Nanobody substitutions against a YecA family protein

The surface our nanobody covers is a stretch of β-strand, together with a nearby helix and adjoining loops, on a YecA family protein from Pseudomonadota. Everything said here about structure and binding comes from computer prediction, with no measurement at the bench.

Here is the target: MFDDANGPKLIYSKYGGPIEEDGITVEVRIYRLETSNEWTLEVVDDTGTSTVWEGTFSSDREAFIEFKLTVEEEGMVTFLNDPLDSEVAPVVRH

And here is the starting nanobody: QVQLVESGGGLVQAGGSLRLSCAASGSISSMKKVGWYRQAPGKQRELVAAIHGGTRIKYADSVKGRFTLSRDNAKNTVYLQMNSLKPEDTAVYYCNVEDTEDYWGQGTQVTVSS

Computed backbone of the complex, before any changes:
């Protein structure tokens, strides 16, 4: 499905989509600009928090492999909103 | 101990842009997390954007597509480019660095007027 907002269209890989593991569901997004051969890997949790890899991938399959390796090494929890991220400041003085 | 100094905040009209900077007194390239949080009066401090493990950038839903986190490891500085600002982005923005402990800057005020 293409997003036609303000610019070149995005091409989404069939390797992406909802993936559930460890009781956690994320949306894996593997996409490139229509005008580019480089793929971006993005993973979105159920709150909309987005994890984006800084580098690009020469193929959508390589991006998906990186997602799988990250899950193997760190678990699906790495994509969730960090509990510290939701704590009320200002109990932390600066 | 890591000391963090934020700069770049201010008053801007809706639709405008600001660029925040955070200079660290120590190396940020090996940190577990480097990024920005914000807190509006009466609200919980919330994630804006952060680099995890040096290779991945996490963005809160409310800012994705509008804010871009970047860094210059040689200068031990992290940047937050804020575009298409909205009044709900009004908050104190805090630089955060984590290794075994959390380190926080003093904060820089961003005010977005309608």
């Amino acid at each position: 499905m293409f997003d036609d907002a303000n610019g070149p269209k995005l091409i989404y890989s069939k390797y992406g989509g909802p993936i559930e593991e460890d009781g956690i569901t994320v949306e894996v997004r593997i996409y490139r600009l229509e005008t580019s051969n480089e793929w971006t890997l993005e993973v979105v949790d159920d709150t909309g928090t987005s994890t984006v890899w800084e580098g690009t991938f020469s193929s959508d399959r390589e991006a998906f492999i990186e997602f799988k390796l990250t899950v193997e090494e760190e678990g699906m929890v790495t994509f969730l909103n960090d509990p510290l991220d939701s704590e009320v400041a200002p109990v932390v003085r600066h | 101990q890591v000391q963090l100094v934020e700069s770049g905040g201010g008053l801007v009209q809706a639709g405008g842009s600001l660029r925040l900077s955070c200079a660290a007194s120590g190396s940020i390239s090996s940190m577990k997390k480097v990024g920005w949080y914000r807190q509006a009066p009466g609200k919980q401090r919330e994630l804006v954007a952060a680099i995890h493990g040096g290779t991945r950038i996490k963005y809160a839903d409310s800012v994705k597509g509008r804010f871009t986190l970047s860094r210059d490891n040689a200068k031990n500085t992290v940047y937050l480019q804020m575009n298409s600002l909205k009044p709900e982005d009004t908050a104190v923005y805090y630089c955060n660095v984590e290794d075994t402990e959390d380190y926080w800057g003093q904060g820089t005020q961003v005010t977005v007027s309608s």

We number each chain sequentially, without an antibody scheme. At the outset, the binder's CDR2 pairs backbone to backbone with target Ser50, Val52 and Glu54. We compare each design with the reference, meaning the best design so far, and substitutions always refer to the binder.

1. We begin with Y59T in CDR2, which outperforms the starting nanobody in silico by a wide margin. Tyrosine and threonine both make the same backbone hydrogen bond with target Ser50, so the contacts leave the gain unexplained. Perhaps a small, β-branched side chain suits this strand pairing better. This design becomes the reference.

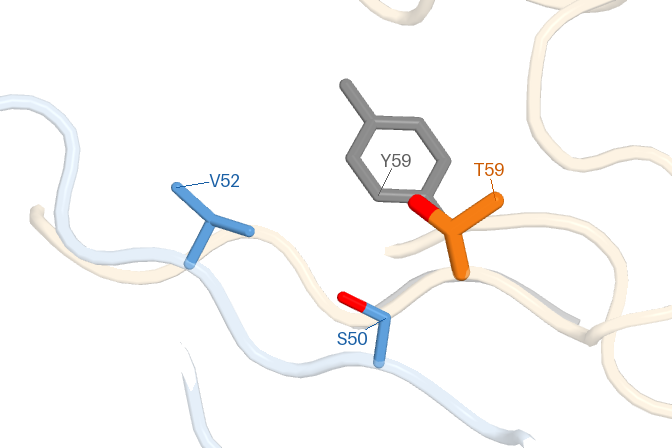
Y59T beside target Ser50 and Val52, with the old side chain in gray, the new one in orange and target residues in blue. Only one of the repeated predictions is pictured each time, with dashes for its possible hydrogen bonds; the discussion ignores those that don't recur across predictions.

2. Next come M31F in CDR1 and G53R in CDR2, and the pair outperforms the reference in silico. Binder position 31 has no lasting target contact either way. Gly53 has none either, but Arg53 lies against target Glu74 and forms a salt bridge with it. That charge pairing may help, though we cannot separate the two substitutions. Both are carried forward.

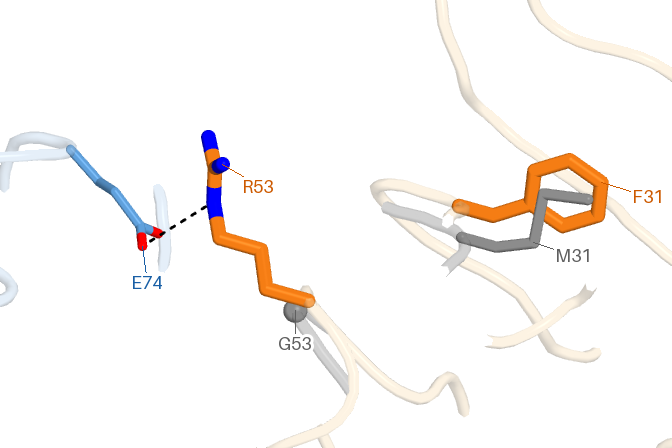
G53R and M31F, shown with target Glu74.

3. With H52I in CDR2 and D99T and T100D in CDR3, the design outperforms the reference in silico. Ile52 grazes target Thr78, where histidine had no steady contact, while the two CDR3 positions remain out of contact. Binder Arg56 also gains a hydrogen bond to Thr78. No single substitution can take the credit, and all three join the reference.

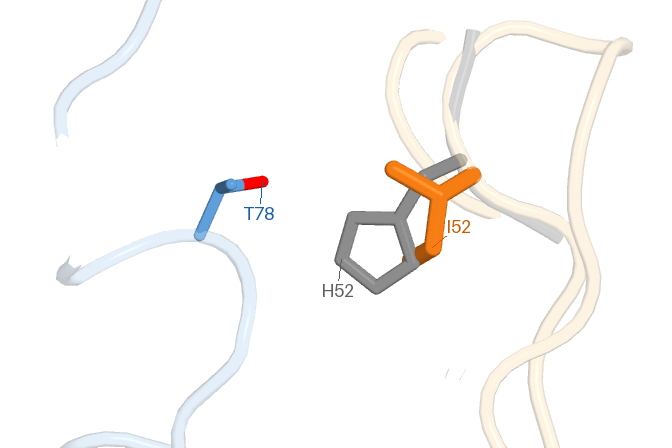
H52I, shown with target Thr78.

4. S29A in CDR1 and E101D in CDR3 together match the reference in silico. Neither position engages the target steadily, before or after. The hydrogen bond from binder Arg56 to target Thr78 disappears, which suggests that this bond matters little by itself. We keep the reference.

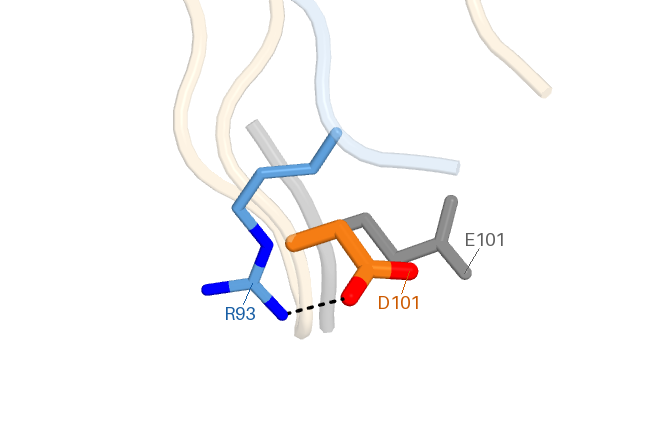
E101D, shown with target Arg93.

5. Two CDR3 substitutions, D100E and D102Y, leave us about level in silico. Binder position 100 stays out of contact, but Tyr102 now rests against target Leu84 and Asp85, which aspartate did not. The binder shifts, and its Arg56 loses the bond to target Thr78. The added packing brings no net benefit, and neither substitution is kept.

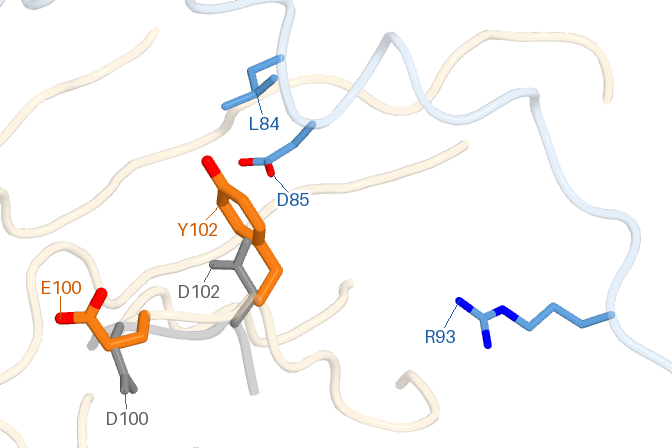
D102Y and D100E, shown with target Leu84, Asp85 and Arg93.

6. T55Y in CDR2 performs much like the reference in silico. Tyrosine preserves threonine's backbone hydrogen bond with target Glu54 and adds packing against target Trp53, as the binder repositions. A backbone bond can survive a change of side chain, which may explain the tolerance. Thr55 stays.

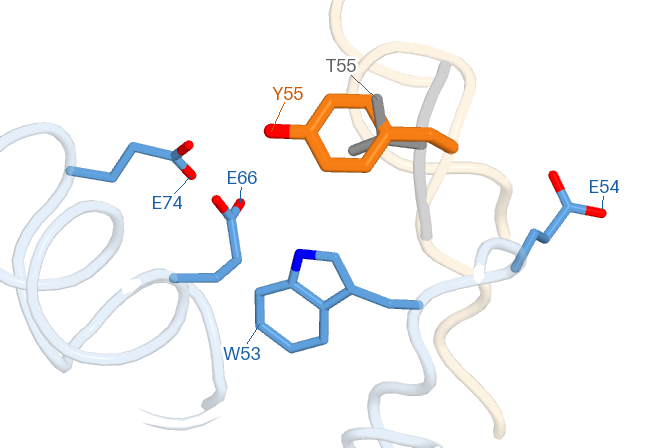
T55Y among target Trp53, Glu54, Glu66 and Glu74.

7. R56N with K58R, both in CDR2, underperforms badly in silico. In the reference, binder Arg56 lies across target Thr51 and Trp53, forms a salt bridge with Glu74 and hydrogen-bonds to Thr78. Binder Lys58 leans on target Thr49 and Phe79 and bonds to the backbone of Thr78 and Leu80. The variant cannot be placed reliably, so we cannot describe its contacts or divide the blame. We discard it.

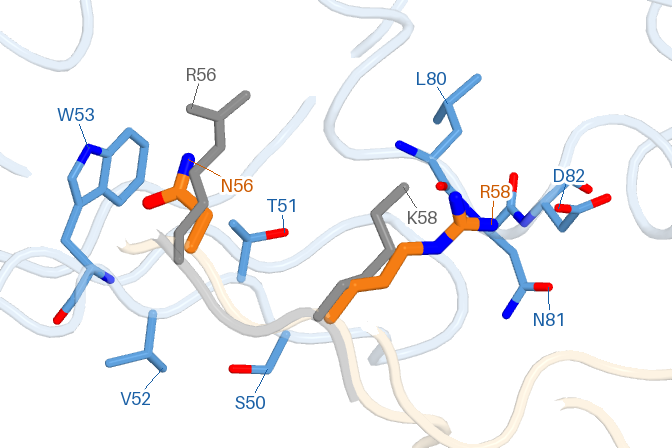
K58R and R56N, laid onto the earlier design's pose, with target Ser50, Thr51, Val52, Trp53, Leu80, Asn81 and Asp82.

8. Now take R53Q, T55I and E101R, which together run even with the reference in silico. Gln53 gives up arginine's salt bridge and only brushes target Glu74. Ile55 keeps the backbone bond to target Glu54, and binder position 101 remains uninvolved. The Arg53 bridge therefore looks dispensable, at least in this combination. The reference stands.

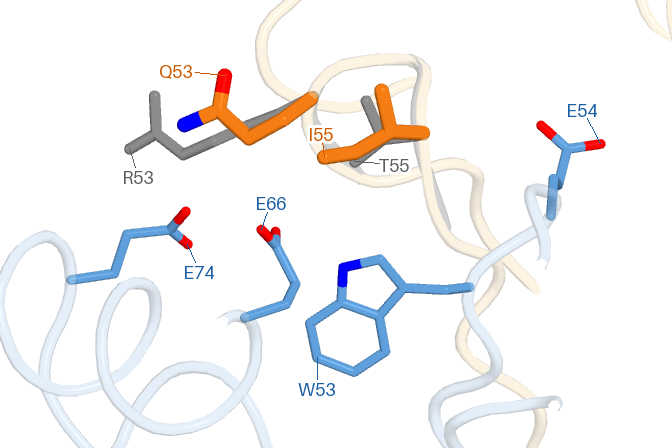
T55I and R53Q, shown with target Trp53, Glu54, Glu66 and Glu74.

9. Combining R53N, R56P and T59Y gives a design that heavily underperforms in silico. Asn53 trades the salt bridge to target Glu74 for a hydrogen bond. Pro56 still touches target Thr51 and Trp53 but loses arginine's links to Glu74 and Thr78. The binder moves, and its Thr55 loses the backbone bond to target Glu54, possibly because proline distorts the neighboring backbone. Tyr59 keeps its bond to target Ser50 but undoes our earlier improvement. With several plausible causes for the drop, we keep none of the three.

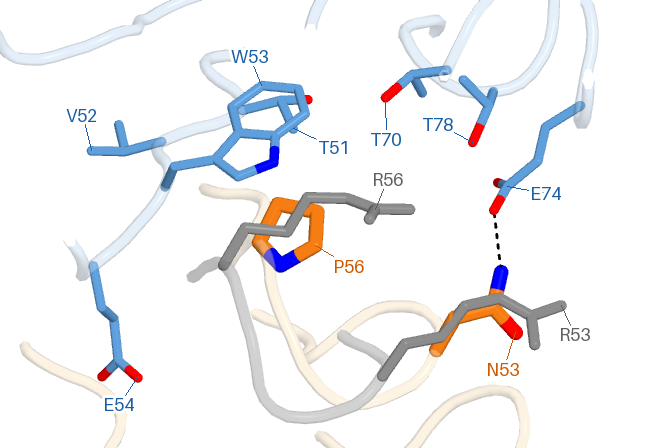
R56P and R53N, shown with target Thr51, Val52, Trp53, Glu54, Thr70, Glu74 and Thr78.

10. T55M plus R56F underperforms in silico by a large margin. Met55 retains the backbone bond to target Glu54. In a shifted pose, Phe56 covers target Thr51 and Trp53 as arginine did, but its ring offers no charge for Glu74 and no hydrogen bond for Thr78. Packing alone seems insufficient here, and the pair is set aside.

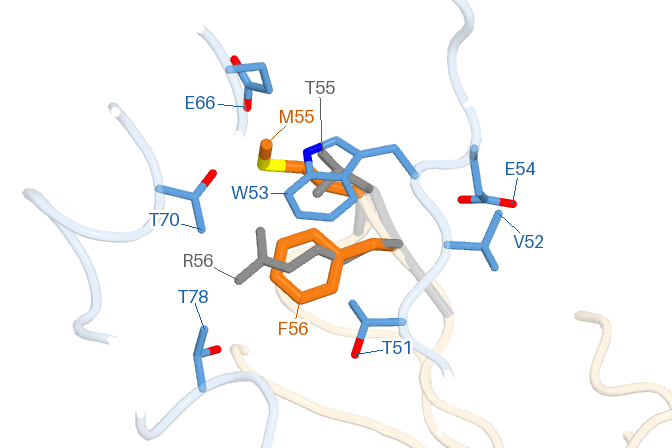
R56F and T55M, shown with target Thr51, Val52, Trp53, Glu54, Glu66, Thr70 and Thr78.

11. When T55Y is paired with E101K, the result in silico is essentially a tie. The binder shifts, and Tyr55 again adds contact with target Trp53 while holding the backbone bond to Glu54. Reversing the charge at binder position 101 creates no steady contact. Neither substitution goes forward.

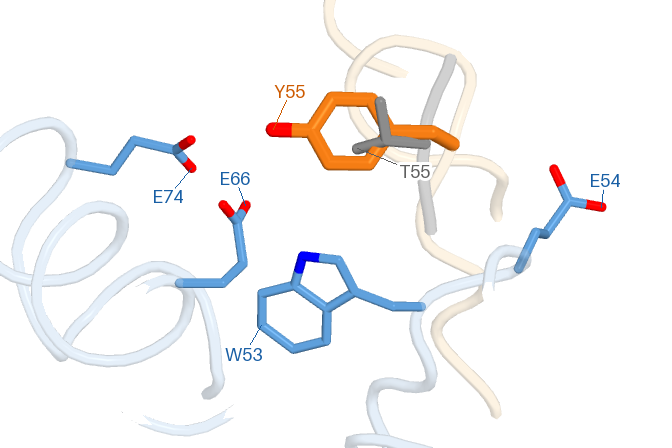
T55Y, shown with target Trp53, Glu54, Glu66 and Glu74.

12. The trio K33L, R56Q and E101G sharply underperforms the reference in silico. Gln56 retains only the packing on target Trp53, losing Thr51, Glu74 and Thr78. Binder positions 33, in CDR1, and 101 have no steady contact before or after; Lys33's initial salt bridge to target Asp85 is already absent in the reference. The visible damage is at position 56, and we drop all three.

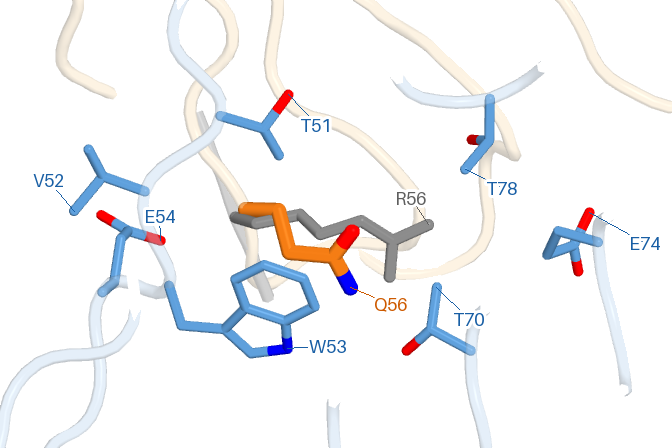
R56Q, shown with target Thr51, Val52, Trp53, Glu54, Thr70, Glu74 and Thr78.

13. On its own, R56Q underperforms in silico. The binder moves, and glutamine, shorter and uncharged, again holds only target Trp53. This isolates a cost of replacing Arg56, so we keep arginine. The drop is smaller than in design 12, suggesting that K33L or E101G adds a penalty the contacts do not reveal.

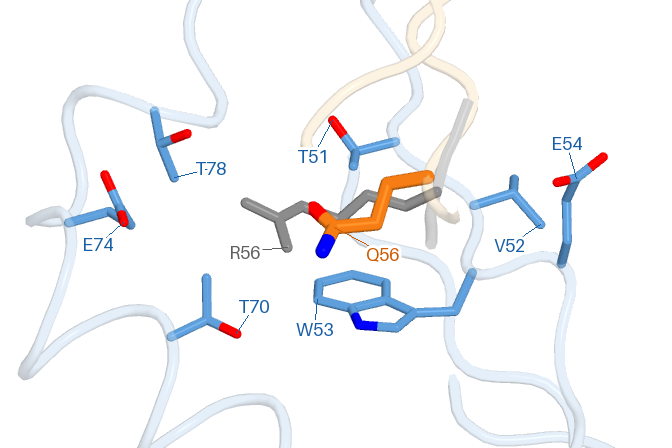
R56Q alone, amid target Thr51, Val52, Trp53, Glu54, Thr70, Glu74 and Thr78.

14. R56L together with E101L underperforms the reference in silico. Leu56 preserves the packing on target Thr51 and Trp53, but a hydrocarbon cannot replace arginine's polar bonds to Glu74 and Thr78. Binder Ile57 also stops packing against target Glu54, while position 101 still makes no steady contact. The reference is unchanged.

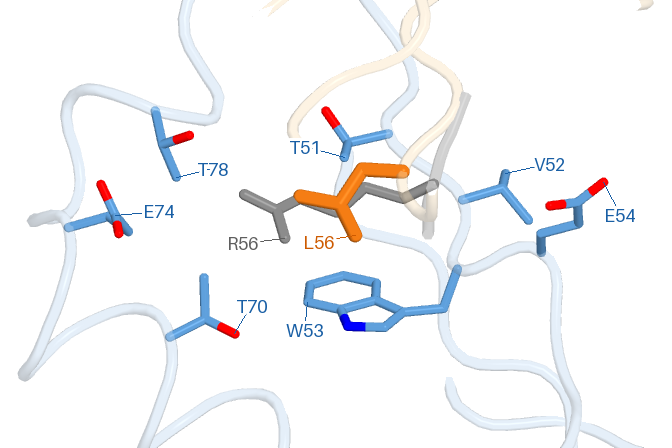
R56L, shown with target Thr51, Val52, Trp53, Glu54, Thr70, Glu74 and Thr78.

15. With G54E, R56L and D100F, the design underperforms severely in silico. The pose changes, Leu56 again supplies packing without polar bonds, and Phe100, like aspartate, stays out of contact. Binder position 54 only skims target Glu54, whether glycine or glutamate. An extra negative charge beside this acidic surface, or the loss of glycine's flexibility, might explain the steeper fall than in design 14. Nothing is carried forward.

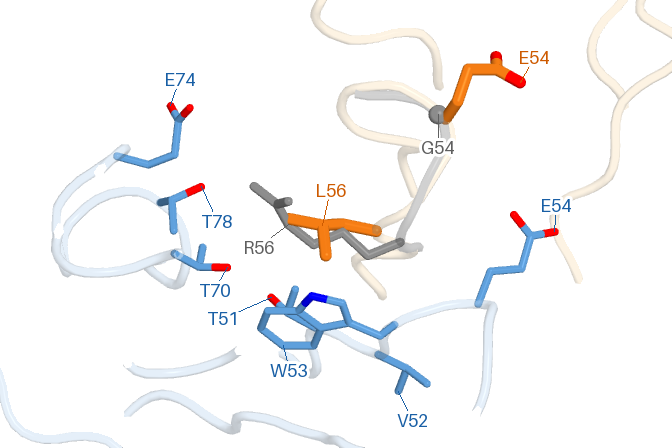
R56L and G54E, shown with target Thr51, Val52, Trp53, Glu54, Thr70, Glu74 and Thr78.

16. T55R, R56H and T59L together greatly underperform in silico. In a shifted pose, Arg55 keeps its backbone bond to target Glu54 and adds salt bridges to Glu73 and Glu74. His56 packs against target Thr51 and Trp53 but loses Glu74 and Thr78, while Leu59 retains the backbone bond to Ser50. Moving the positive charge one position over does not rescue this combination, though losing Thr59 may also contribute. We retain the reference.

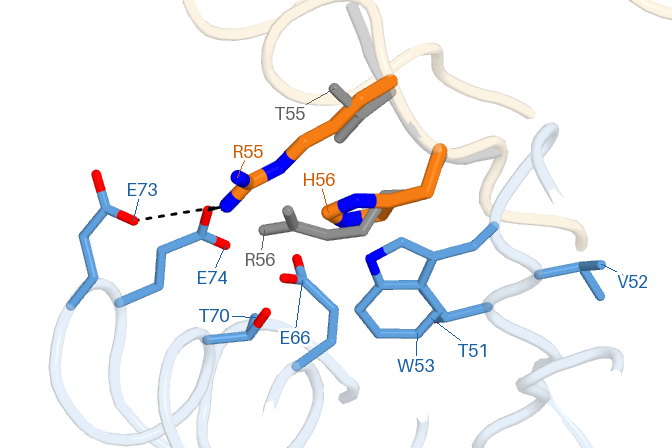
R56H and T55R, shown with target Thr51, Val52, Trp53, Glu66, Thr70, Glu73 and Glu74.

The best overall is design 3, carrying M31F, H52I, G53R, Y59T, D99T and T100D. It far outperforms the starting nanobody in silico, and its interface is predicted with confidence.

Here is its sequence: QVQLVESGGGLVQAGGSLRLSCAASGSISSFKKVGWYRQAPGKQRELVAAIIRGTRIKTADSVKGRFTLSRDNAKNTVYLQMNSLKPEDTAVYYCNVETDEDYWGQGTQVTVSS

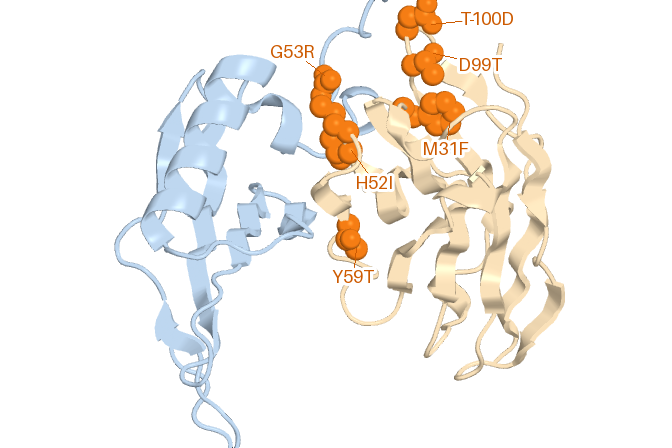
The whole final complex, with the target in pale blue, the binder in pale orange and side chains that differ from the start as orange spheres.

So what does this target want? The predictions favor a CDR2 that pairs with its strand, joining binder positions 55, 57 and 59 to target Glu54, Val52 and Ser50 through the backbone. They favor threonine over tyrosine at 59, while 55 tolerates several side chains. At 56 they favor arginine, long enough to lie across target Thr51 and Trp53 and charged to pair with Glu74.

Around that core, binder Lys58 reaches the backbone of target Thr78 and Leu80, and Arg53 adds a second, apparently optional, bridge to Glu74. In the binder's framework, Asp61 and Lys64 meet target Gly48, and Arg71 pairs with target Glu54. None of these framework residues is varied, so their importance is untested.

The predictions offer no reward for the extra aromatic packing at binder positions 55 and 102, and show little preference at 101. Above all, they argue against replacing Arg56: every design that does so underperforms in silico, whether the replacement is polar, aliphatic or aromatic.